An aspartate set in a helix, ringed by polar side chains from the binder, is the landmark of this site on the RNA 2'-phosphotransferase of Aeromonas veronii. The binder is a nanobody of 115 residues. All structures here are models, and every effect on binding is a computed estimate that no experiment has checked.

Target sequence: MPPIALYHSTSPELARIILKDGLLPMGRQYVHLSIDIDTAIQVGRRKSNKPVLLQIETDGAMKNGTIFYRGNDIVWLANHISSEFIASHVQE

Starting nanobody: QVQLVESGGGLVQAGGSLRLSCAASGFTFSLNIMYWYRQAPGKEREWVAAISAGTGRTEYADSVKGRFTISRDNAKNTVYLQMNSLKPEDTAVYYCYVIVNGDYWGQGTQVTVSA

Predicted complex (target, then binder):
């Protein structure tokens, strides 16, 4: 099954919407999610912070009805994810 | 405000054991993935273990599988790292970490494993 955490990178404006309303496919059948947990941890060390990195808590999302599919070695797909299971690397 | 406070580090001989604790506050602990990271002298911080909020599912770096166990006590807002069969290469500062509305790190606890 999926890793404990998956990640989605987006603009700050869209991140705020996602953190309120959830992550939806928006005209695609699936949301695309990255497996890169180490990149998320090192973002604050090396990154200029234009994009926002979002963490998805996959066990909670699955219990809430999200279905995850493996796309390839580094990408997973989901139908939708409630904002309850999404956390942000953006400083508040 | 989010706070993470690690404890339980120390000096131990190779083959020994330590149990680290991380007391958490300022967020809904039971809904968040908790992580342990470590940073050895002269190296970049590396992931060690993670524990899910939902089922308590655990994941480990290959270098610690079978030797380290992450666990959590949601009633005490505490995450633990049981470290067994310690090796000198486990020497590092160990950090508790969470992502909520930003990245939050504890100040770390030193673990030193002598040969």
């Amino acid at each position: 099954m999926p890793p404990i955490a998956l990640y989605h990178s987006t603009s700050p404006e869209l991140a705020r919407i996602i953190l309120k309303d959830g992550l939806l496919p928006m005209g695609r059948q699936y949301v695309h999610l990255s497996i890169d947990i180490d990149t998320a941890i090192q973002v604050g060390r090396r990154k200029s912070n234009k994009p926002v990195l979002l963490q998805i808590e996959t066990d909670g999302a699955m219990k809430n009805g999200t279905i995850f599919y493996r796309g390839n070695d580094i990408v997973w797909l989901a139908n939708h994810i409630s904002s309850e299971f999404i956390a942000s690397h953006v400083q508040e | 405000q989010v706070q993470l406070v690690e404890s339980g580090g120390g000096l131990v001989q190779a083959g020994g054991s330590l149990r680290l604790s991380c007391a958490a506050s300022g967020f809904t602990f039971s809904l968040n993935i908790m992580y342990w990271y470590r940073q050895a002298p002269g190296k970049e911080r590396e992931w060690v273990a993670a524990i899910s909020a939902g089922t308590g599912r655990t994941e480990y770096a290959d270098s610690v599988k079978g030797r380290f166990t992450i666990s959590r006590d949601n009633a005490k807002n505490t995450v633990y790292l049981q470290m067994n069969s310690l090796k000198p290469e486990d020497t590092a500062v160990y950090y508790c970490y969470v992502i909520v509305n930003g990245d939050y790190w504890g100040q770390g606890t030193q673990v030193t494993v002598s040969a």

Residues are numbered sequentially along each chain, without an antibody numbering scheme. At the start, the nanobody's CDR2 loop meets that aspartate, Asp59, and the target's N-terminal residues. CDR1 lies against the target's strands, and CDR3 runs beside its Ser88 and His89. Every swap is made in the nanobody, and each variant is compared with the baseline, the best design so far.

What happens to predicted affinity when Ile33→Asn + Ala50→Val + Tyr97→Ile + Gly102→Thr are introduced? It falls sharply. In the baseline, Ile33 rests on the target's Ile4, Ala5, Gln55 and Glu57, Ala50 grazes Ile4, Tyr97 leans on Ile41, and Gly102 pairs its backbone with Ser88. The variant has no reliable pose, and no single swap can be blamed.

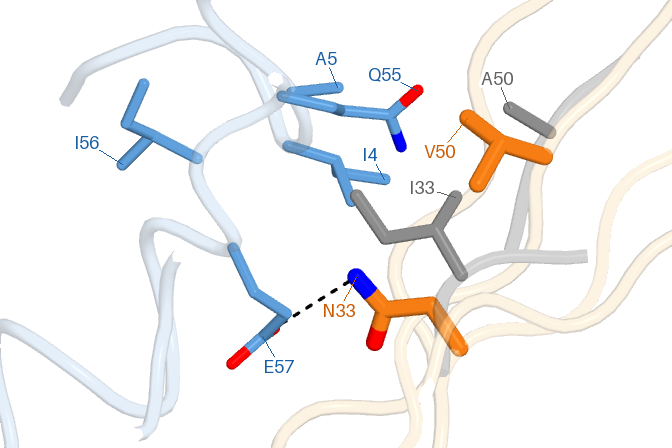
Ile33→Asn and Ala50→Val near the target's Ile4, Ala5, Gln55 and Glu57, with old side chains in gray, new ones in orange and target residues in blue. Dashes in these pictures mark polar contacts in a single prediction; a bond that most other predictions lack is treated as absent in the text.

Does Ile33→Ala render the nanobody less effective at binding? Yes, far less, the model predicts, and the complex no longer forms with confidence. Alanine's methyl group is probably too short to fill the space that this CDR1 isoleucine occupies between the target's Ile4 and its neighboring strands.

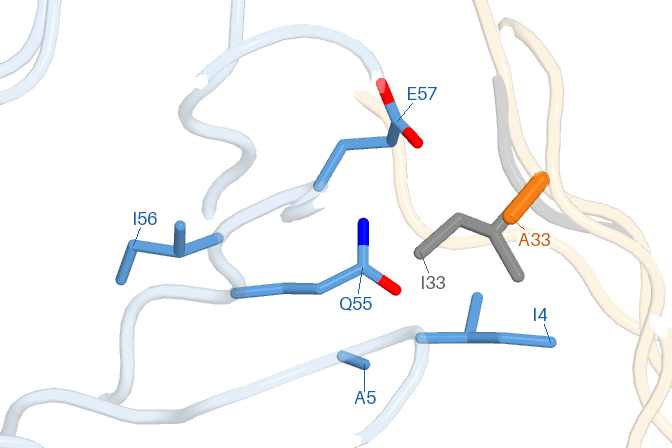
Ile33→Ala laid onto the baseline pose, beside the target's Ile4, Ala5, Gln55 and Glu57.

Should Arg57→Trp go into an affinity-maturation round? No; it is expected to undermine binding severely. Arg57, in CDR2, forms a salt bridge with the target's Asp59, hydrogen-bonds to Thr58 and the backbone of Pro2, and lies against Ile4. Tryptophan has no charge and only one donor, which may explain why no convincing pose emerges.

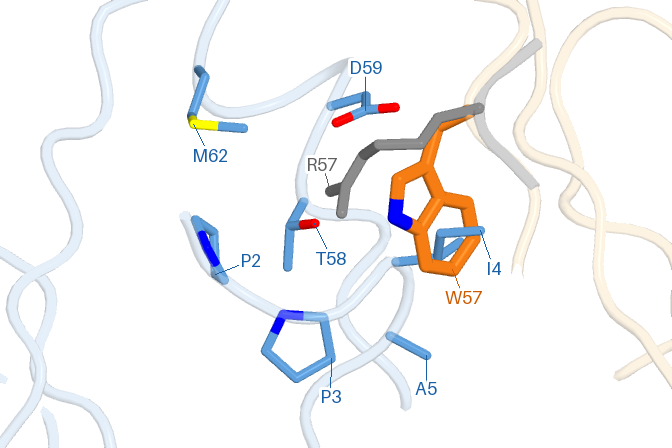
Arg57→Trp laid onto the baseline pose, among the target's Pro2, Ile4, Thr58 and Asp59.

Weaker or stronger: the nanobody with Gly102→Asn? Neither, by prediction. This CDR3 position hydrogen-bonds to the target's Ser88 from backbone to backbone, and asparagine keeps that bond. Its side chain seems to fit without adding anything, so glycine stays.

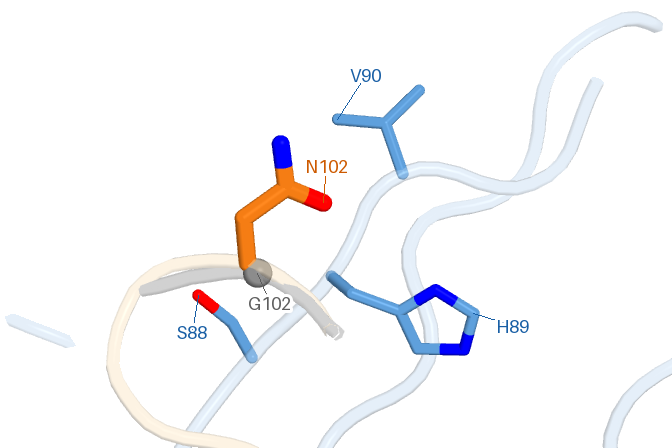
Gly102→Asn beside the target's Ser88, His89 and Val90.

Which direction does modeled binding move with Asp103→Tyr? Nowhere; it stays roughly flat. Aspartate both touches and hydrogen-bonds to the target's His89, whereas tyrosine only rests against it. The nanobody's Val100 also loses its backbone bond to Ser88. These bonds appear dispensable, and the baseline is unchanged.

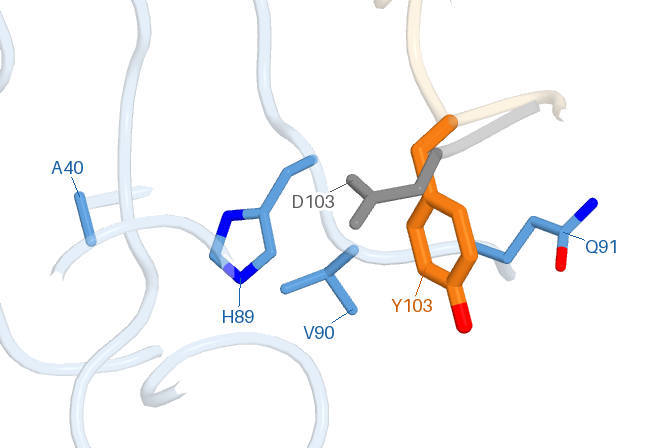
Asp103→Tyr near the target's His89, Val90 and Gln91.

How would you characterize the effect of Ile33→Phe + Glu59→Val + Ile99→Leu + Val100→Ala? Very unfavorable: predicted binding suffers, and the pose becomes uncertain. Besides Ile33, this disturbs Glu59, which lies on the target's Pro3 and Ile4 and bonds to the Ile4 backbone, and Ile99, which covers Gln55, Ala87, Ser88 and His89. Val100 contributes a backbone bond to Ser88. Valine cannot supply glutamate's side-chain hydrogen bond, but the causes cannot be separated.

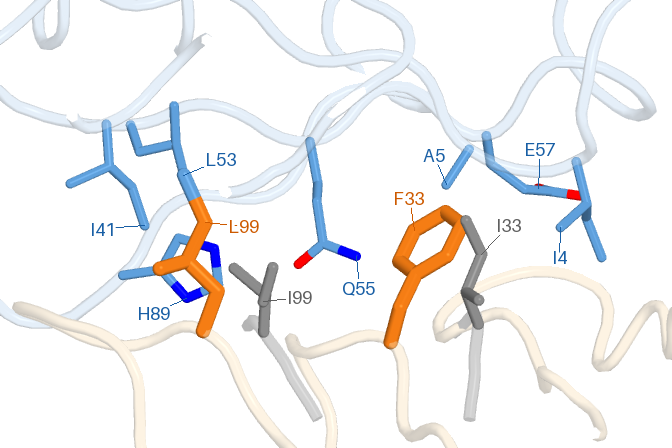
Ile33→Phe and Ile99→Leu with the target's Ile4, Ala5, Gln55, Glu57 and His89.

What happens to computed affinity with Arg57→His? It drops steeply, leaving no trustworthy pose. Histidine can hydrogen-bond, but it is shorter than arginine and mostly uncharged at neutral pH. It probably cannot bridge the target's Pro2 backbone, Thr58 and Asp59.

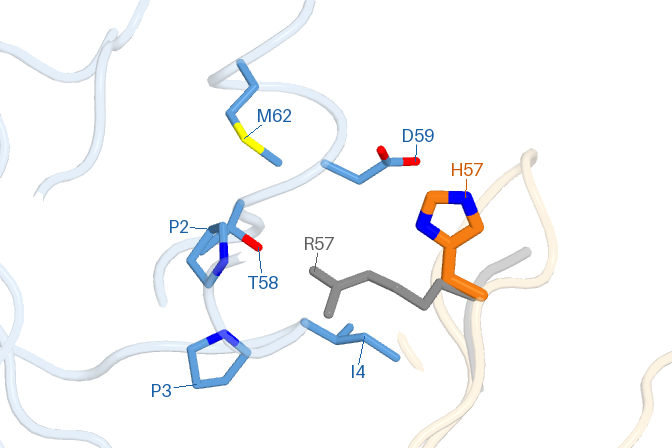
Arg57→His near the target's Pro2, Ile4, Thr58 and Asp59.

Does Ile33→Thr make the nanobody a less effective binder? Yes, the prediction is much poorer, and the docking is again unreliable. Threonine branches like isoleucine, but it is smaller and brings a hydroxyl toward the target's Ile4 and Ala5. Taken with the alanine variant, this suggests that the position needs enough nonpolar bulk.

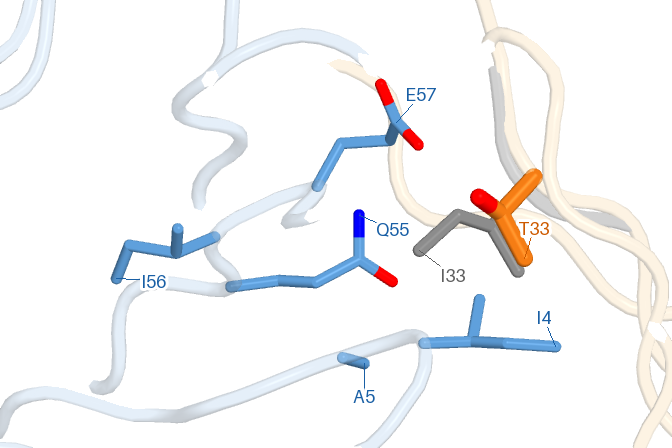
Ile33→Thr laid onto the baseline pose, beside the target's Ile4, Ala5, Gln55 and Glu57.

Should Asp103→Ala be taken into affinity maturation? Yes; it is predicted to boost binding, and it joins the baseline. Alanine still touches the target's His89 and now pairs with it backbone to backbone. New hydrogen bonds link the nanobody's Tyr97 to His89, Asn101 to the Glu92 backbone, and Tyr104 to Gln91. Meanwhile its Val100 and Ile99 let go of Ser88, and Ala53 eases off Glu57. Since tyrosine also removed the charge without a gain, the small size may be what lets CDR3 settle along the target's C-terminal tail.

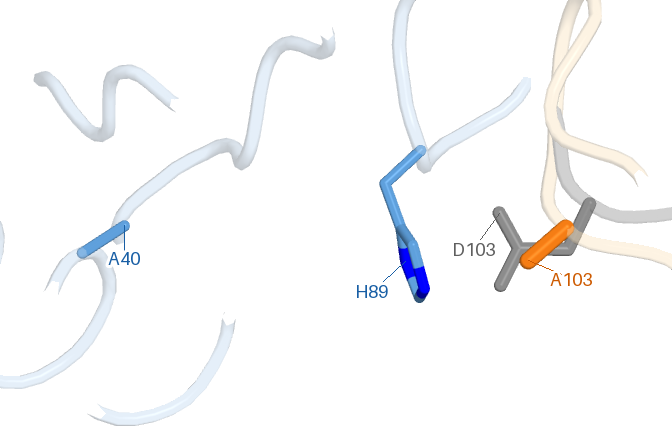
Asp103→Ala beside the target's Ala40 and His89.

Is the nanobody weaker or stronger with Gly102→Arg? Much weaker, in the model. The backbone bond to the target's Ser88 disappears, and arginine merely brushes Ser88, Val90 and Glu92. The recently gained bonds from the nanobody's Asn101, Ala103 and Tyr104 go too. Asparagine was tolerated on the earlier baseline, so arginine's length or charge may be what unseats the loop.

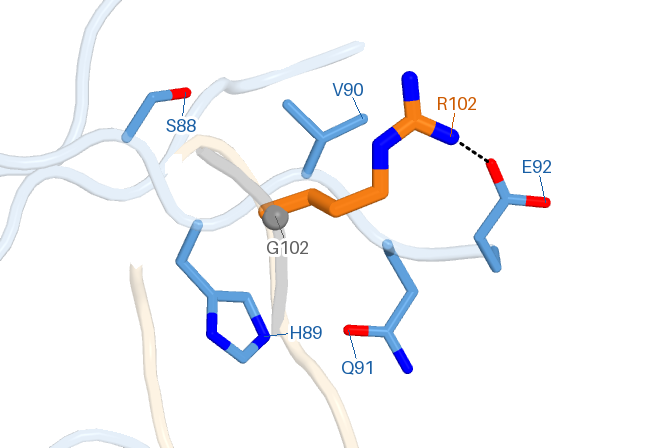
Gly102→Arg alongside the target's stretch from Ser88 to Glu92.

Which way does predicted binding move with Ser52→Asn + Ala53→Leu + Ile99→Pro + Asn101→Tyr? Far downward, with no dependable pose. In the baseline, Ser52 touches the target's Ile4 and bonds to Asp59, while Ala53 skims Glu57. Ile99 rests on Gln55, Ala87 and His89, and Asn101 reaches Gln91 and the Glu92 backbone. Proline could distort CDR3, though this variant does not isolate it.

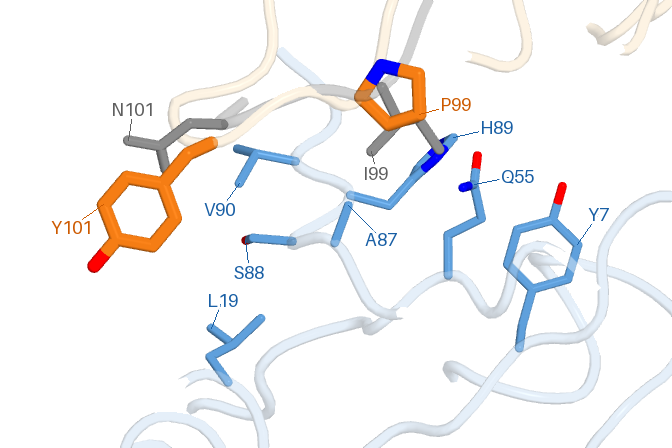
Ile99→Pro and Asn101→Tyr near the target's Gln55, Ala87, Ser88 and His89.

How would you describe the effect of Ile51→Pro? Strongly unfavorable: computed binding suffers and the pose is no longer credible. Ile51 has only a glancing contact with the target's Ile4, so lost contacts explain little. Proline restricts the backbone and lacks an amide hydrogen, which may deform the base of CDR2.

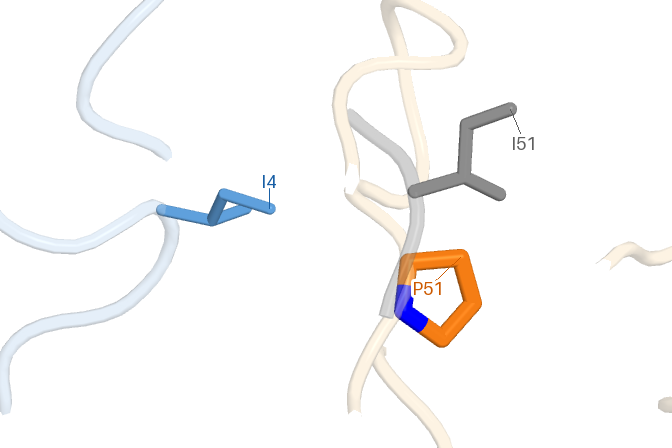
Ile51→Pro near the target's Ile4.

What becomes of predicted affinity when Thr55→Glu is introduced? It holds about steady. This CDR2 threonine touches and hydrogen-bonds to the target's Asp59, while glutamate finds no lasting partner. Elsewhere, the nanobody's Ala53 returns to Glu57 and its Arg57 gains a bond to the Pro3 backbone, perhaps offsetting the loss. Threonine stays.

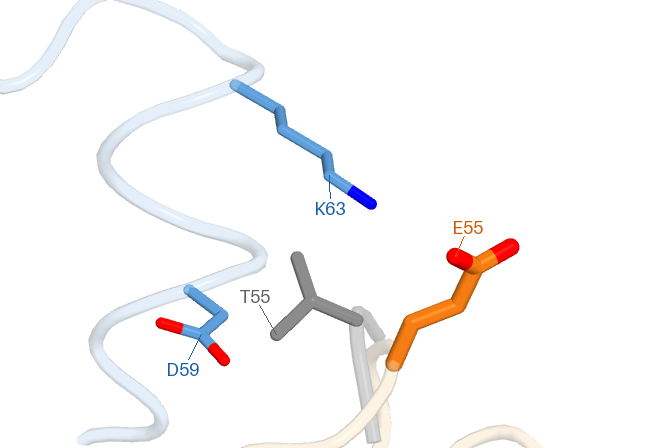
Thr55→Glu near the target's Asp59 and Lys63.

Does Tyr104→Trp render the nanobody less effective? No, it is predicted to bind more effectively, and this variant becomes the baseline. Tyrosine's hydrogen bond to the target's Gln91 gives way to tryptophan lying against that residue, and the nanobody's Tyr97 loses its bond to His89. The broader ring plausibly offers more through surface contact than those bonds did.

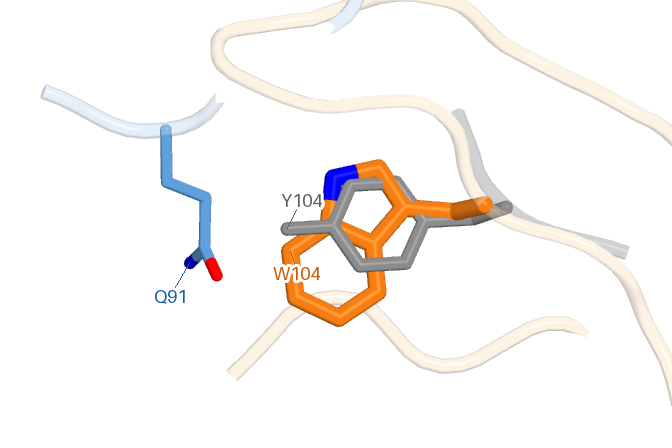
Tyr104→Trp beside the target's Gln91.

Should Leu31→Lys + Ile51→Leu + Ser52→Asn + Asn101→Lys go into a maturation round? Yes; together they raise predicted binding, and all enter the baseline. Asn52 gives up serine's contact with the target's Ile4 but hydrogen-bonds to Glu57 as well as Asp59, and the nanobody's Arg57 adds a bond to the Pro3 backbone. Position 31 still has no steady contact, and position 51 still just grazes Ile4. Lys101 loses the bond to Glu92 and only brushes Ser88, Val90 and Gln91. Asparagine's amide suits the acidic pair, but the credit belongs to the group. Its presence here also shows that it need not have caused the earlier collapse.

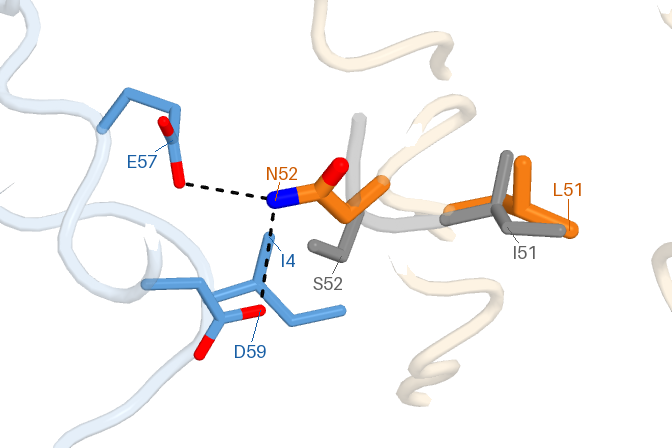
Ser52→Asn and Ile51→Leu near the target's Ile4, Glu57 and Asp59.

Weaker or stronger: this baseline with Arg57→Trp? Far weaker by prediction, as before, with no settled pose. Arginine by now also touches the target's Met1 and bonds to the Pro3 backbone, on top of its original contacts. The gains elsewhere apparently cannot make up for removing it.

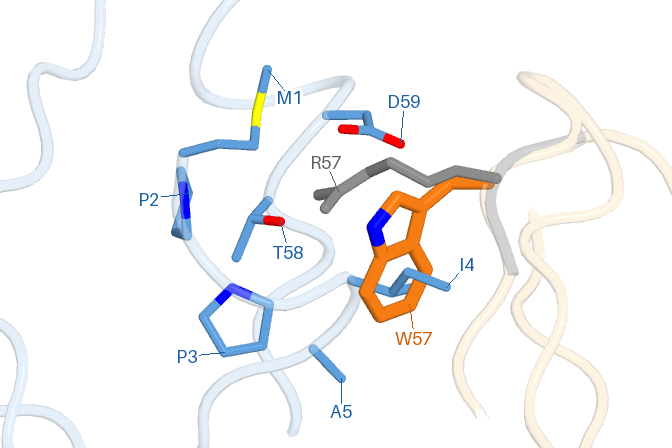
Arg57→Trp laid onto the baseline pose, among the target's Met1 to Ala5, Thr58 and Asp59.

In which direction does computed binding go with Thr55→Arg? Downward. A salt bridge with the target's Asp59 might look possible, but arginine makes no steady contact, and threonine's hydrogen bond is gone. The nanobody's Asn52 also loses its bond to Glu57 and touches Ile4 instead. Glutamate lost the Asp59 contact at no apparent cost on an earlier baseline, so this disturbance of Asn52 may be the difference.

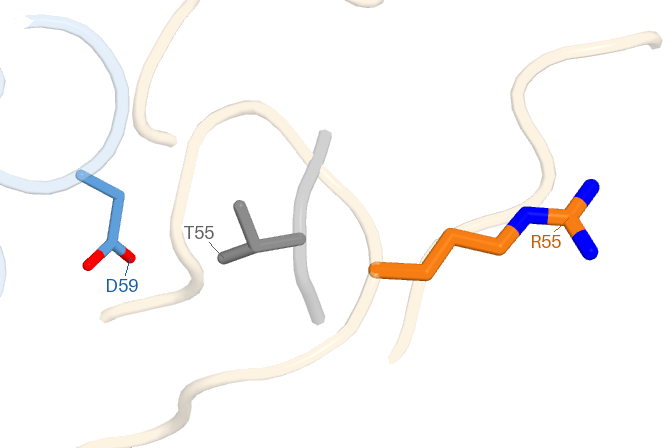
Thr55→Arg near the target's Asp59.

How would you characterize the effect of Arg57→Glu? Highly unfavorable: modeled binding suffers, and no pose is secure. Glutamate would put a negative charge beside the target's Asp59, and it cannot donate hydrogen bonds to the backbone carbonyls of Pro2 and Pro3. Like tryptophan and histidine, it lacks arginine's combination of reach, donors and positive charge.

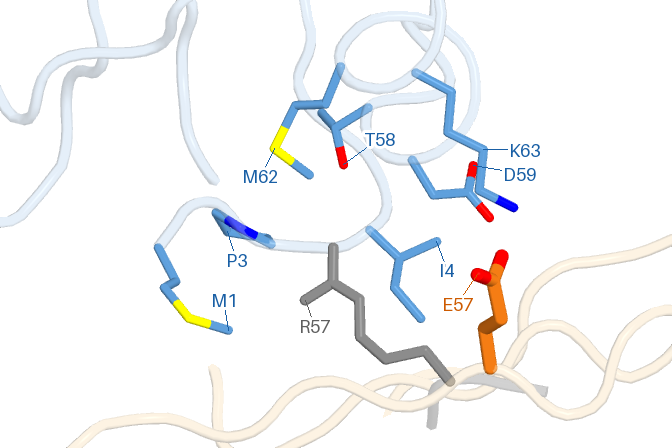
Arg57→Glu near the target's Met1, Pro3, Ile4, Thr58 and Asp59.

The best design overall carries Leu31→Lys + Ile51→Leu + Ser52→Asn + Asn101→Lys + Asp103→Ala + Tyr104→Trp. It is predicted to bind far better than the starting nanobody, with a confidently modeled interface.

Final nanobody: QVQLVESGGGLVQAGGSLRLSCAASGFTFSKNIMYWYRQAPGKEREWVAALNAGTGRTEYADSVKGRFTISRDNAKNTVYLQMNSLKPEDTAVYYCYVIVKGAWWGQGTQVTVSA

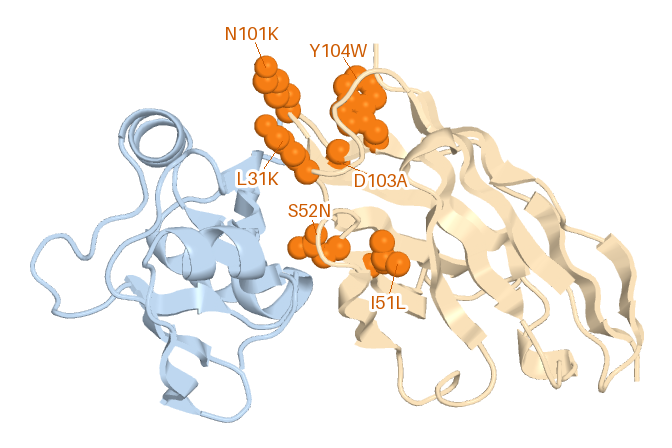
The final complex, with the target in pale blue, the nanobody in pale orange and the side chains that differ from the start as orange spheres.

Around the target's Asp59 and N-terminus, the predictions favor arginine at nanobody position 57, supported by compact hydrogen-bonding side chains such as Asn52 and Thr55. Against the target's Ile4 and Ala5 they favor the nonpolar bulk of Ile33. The nanobody's Tyr35 bonds to Tyr7 and Gln55, its Glu59 holds Pro3 and Ile4, and its Ile99 covers the strands and His89, although none of the three is tested alone.

Along the target's Ser88 to Gln91, the predictions favor backbone pairing, with small side chains at nanobody positions 102 and 103 and a broad aromatic ring at 104. They argue against an aromatic or acidic replacement for Arg57, a smaller residue at 33, proline at 51, and arginine at 55 or 102.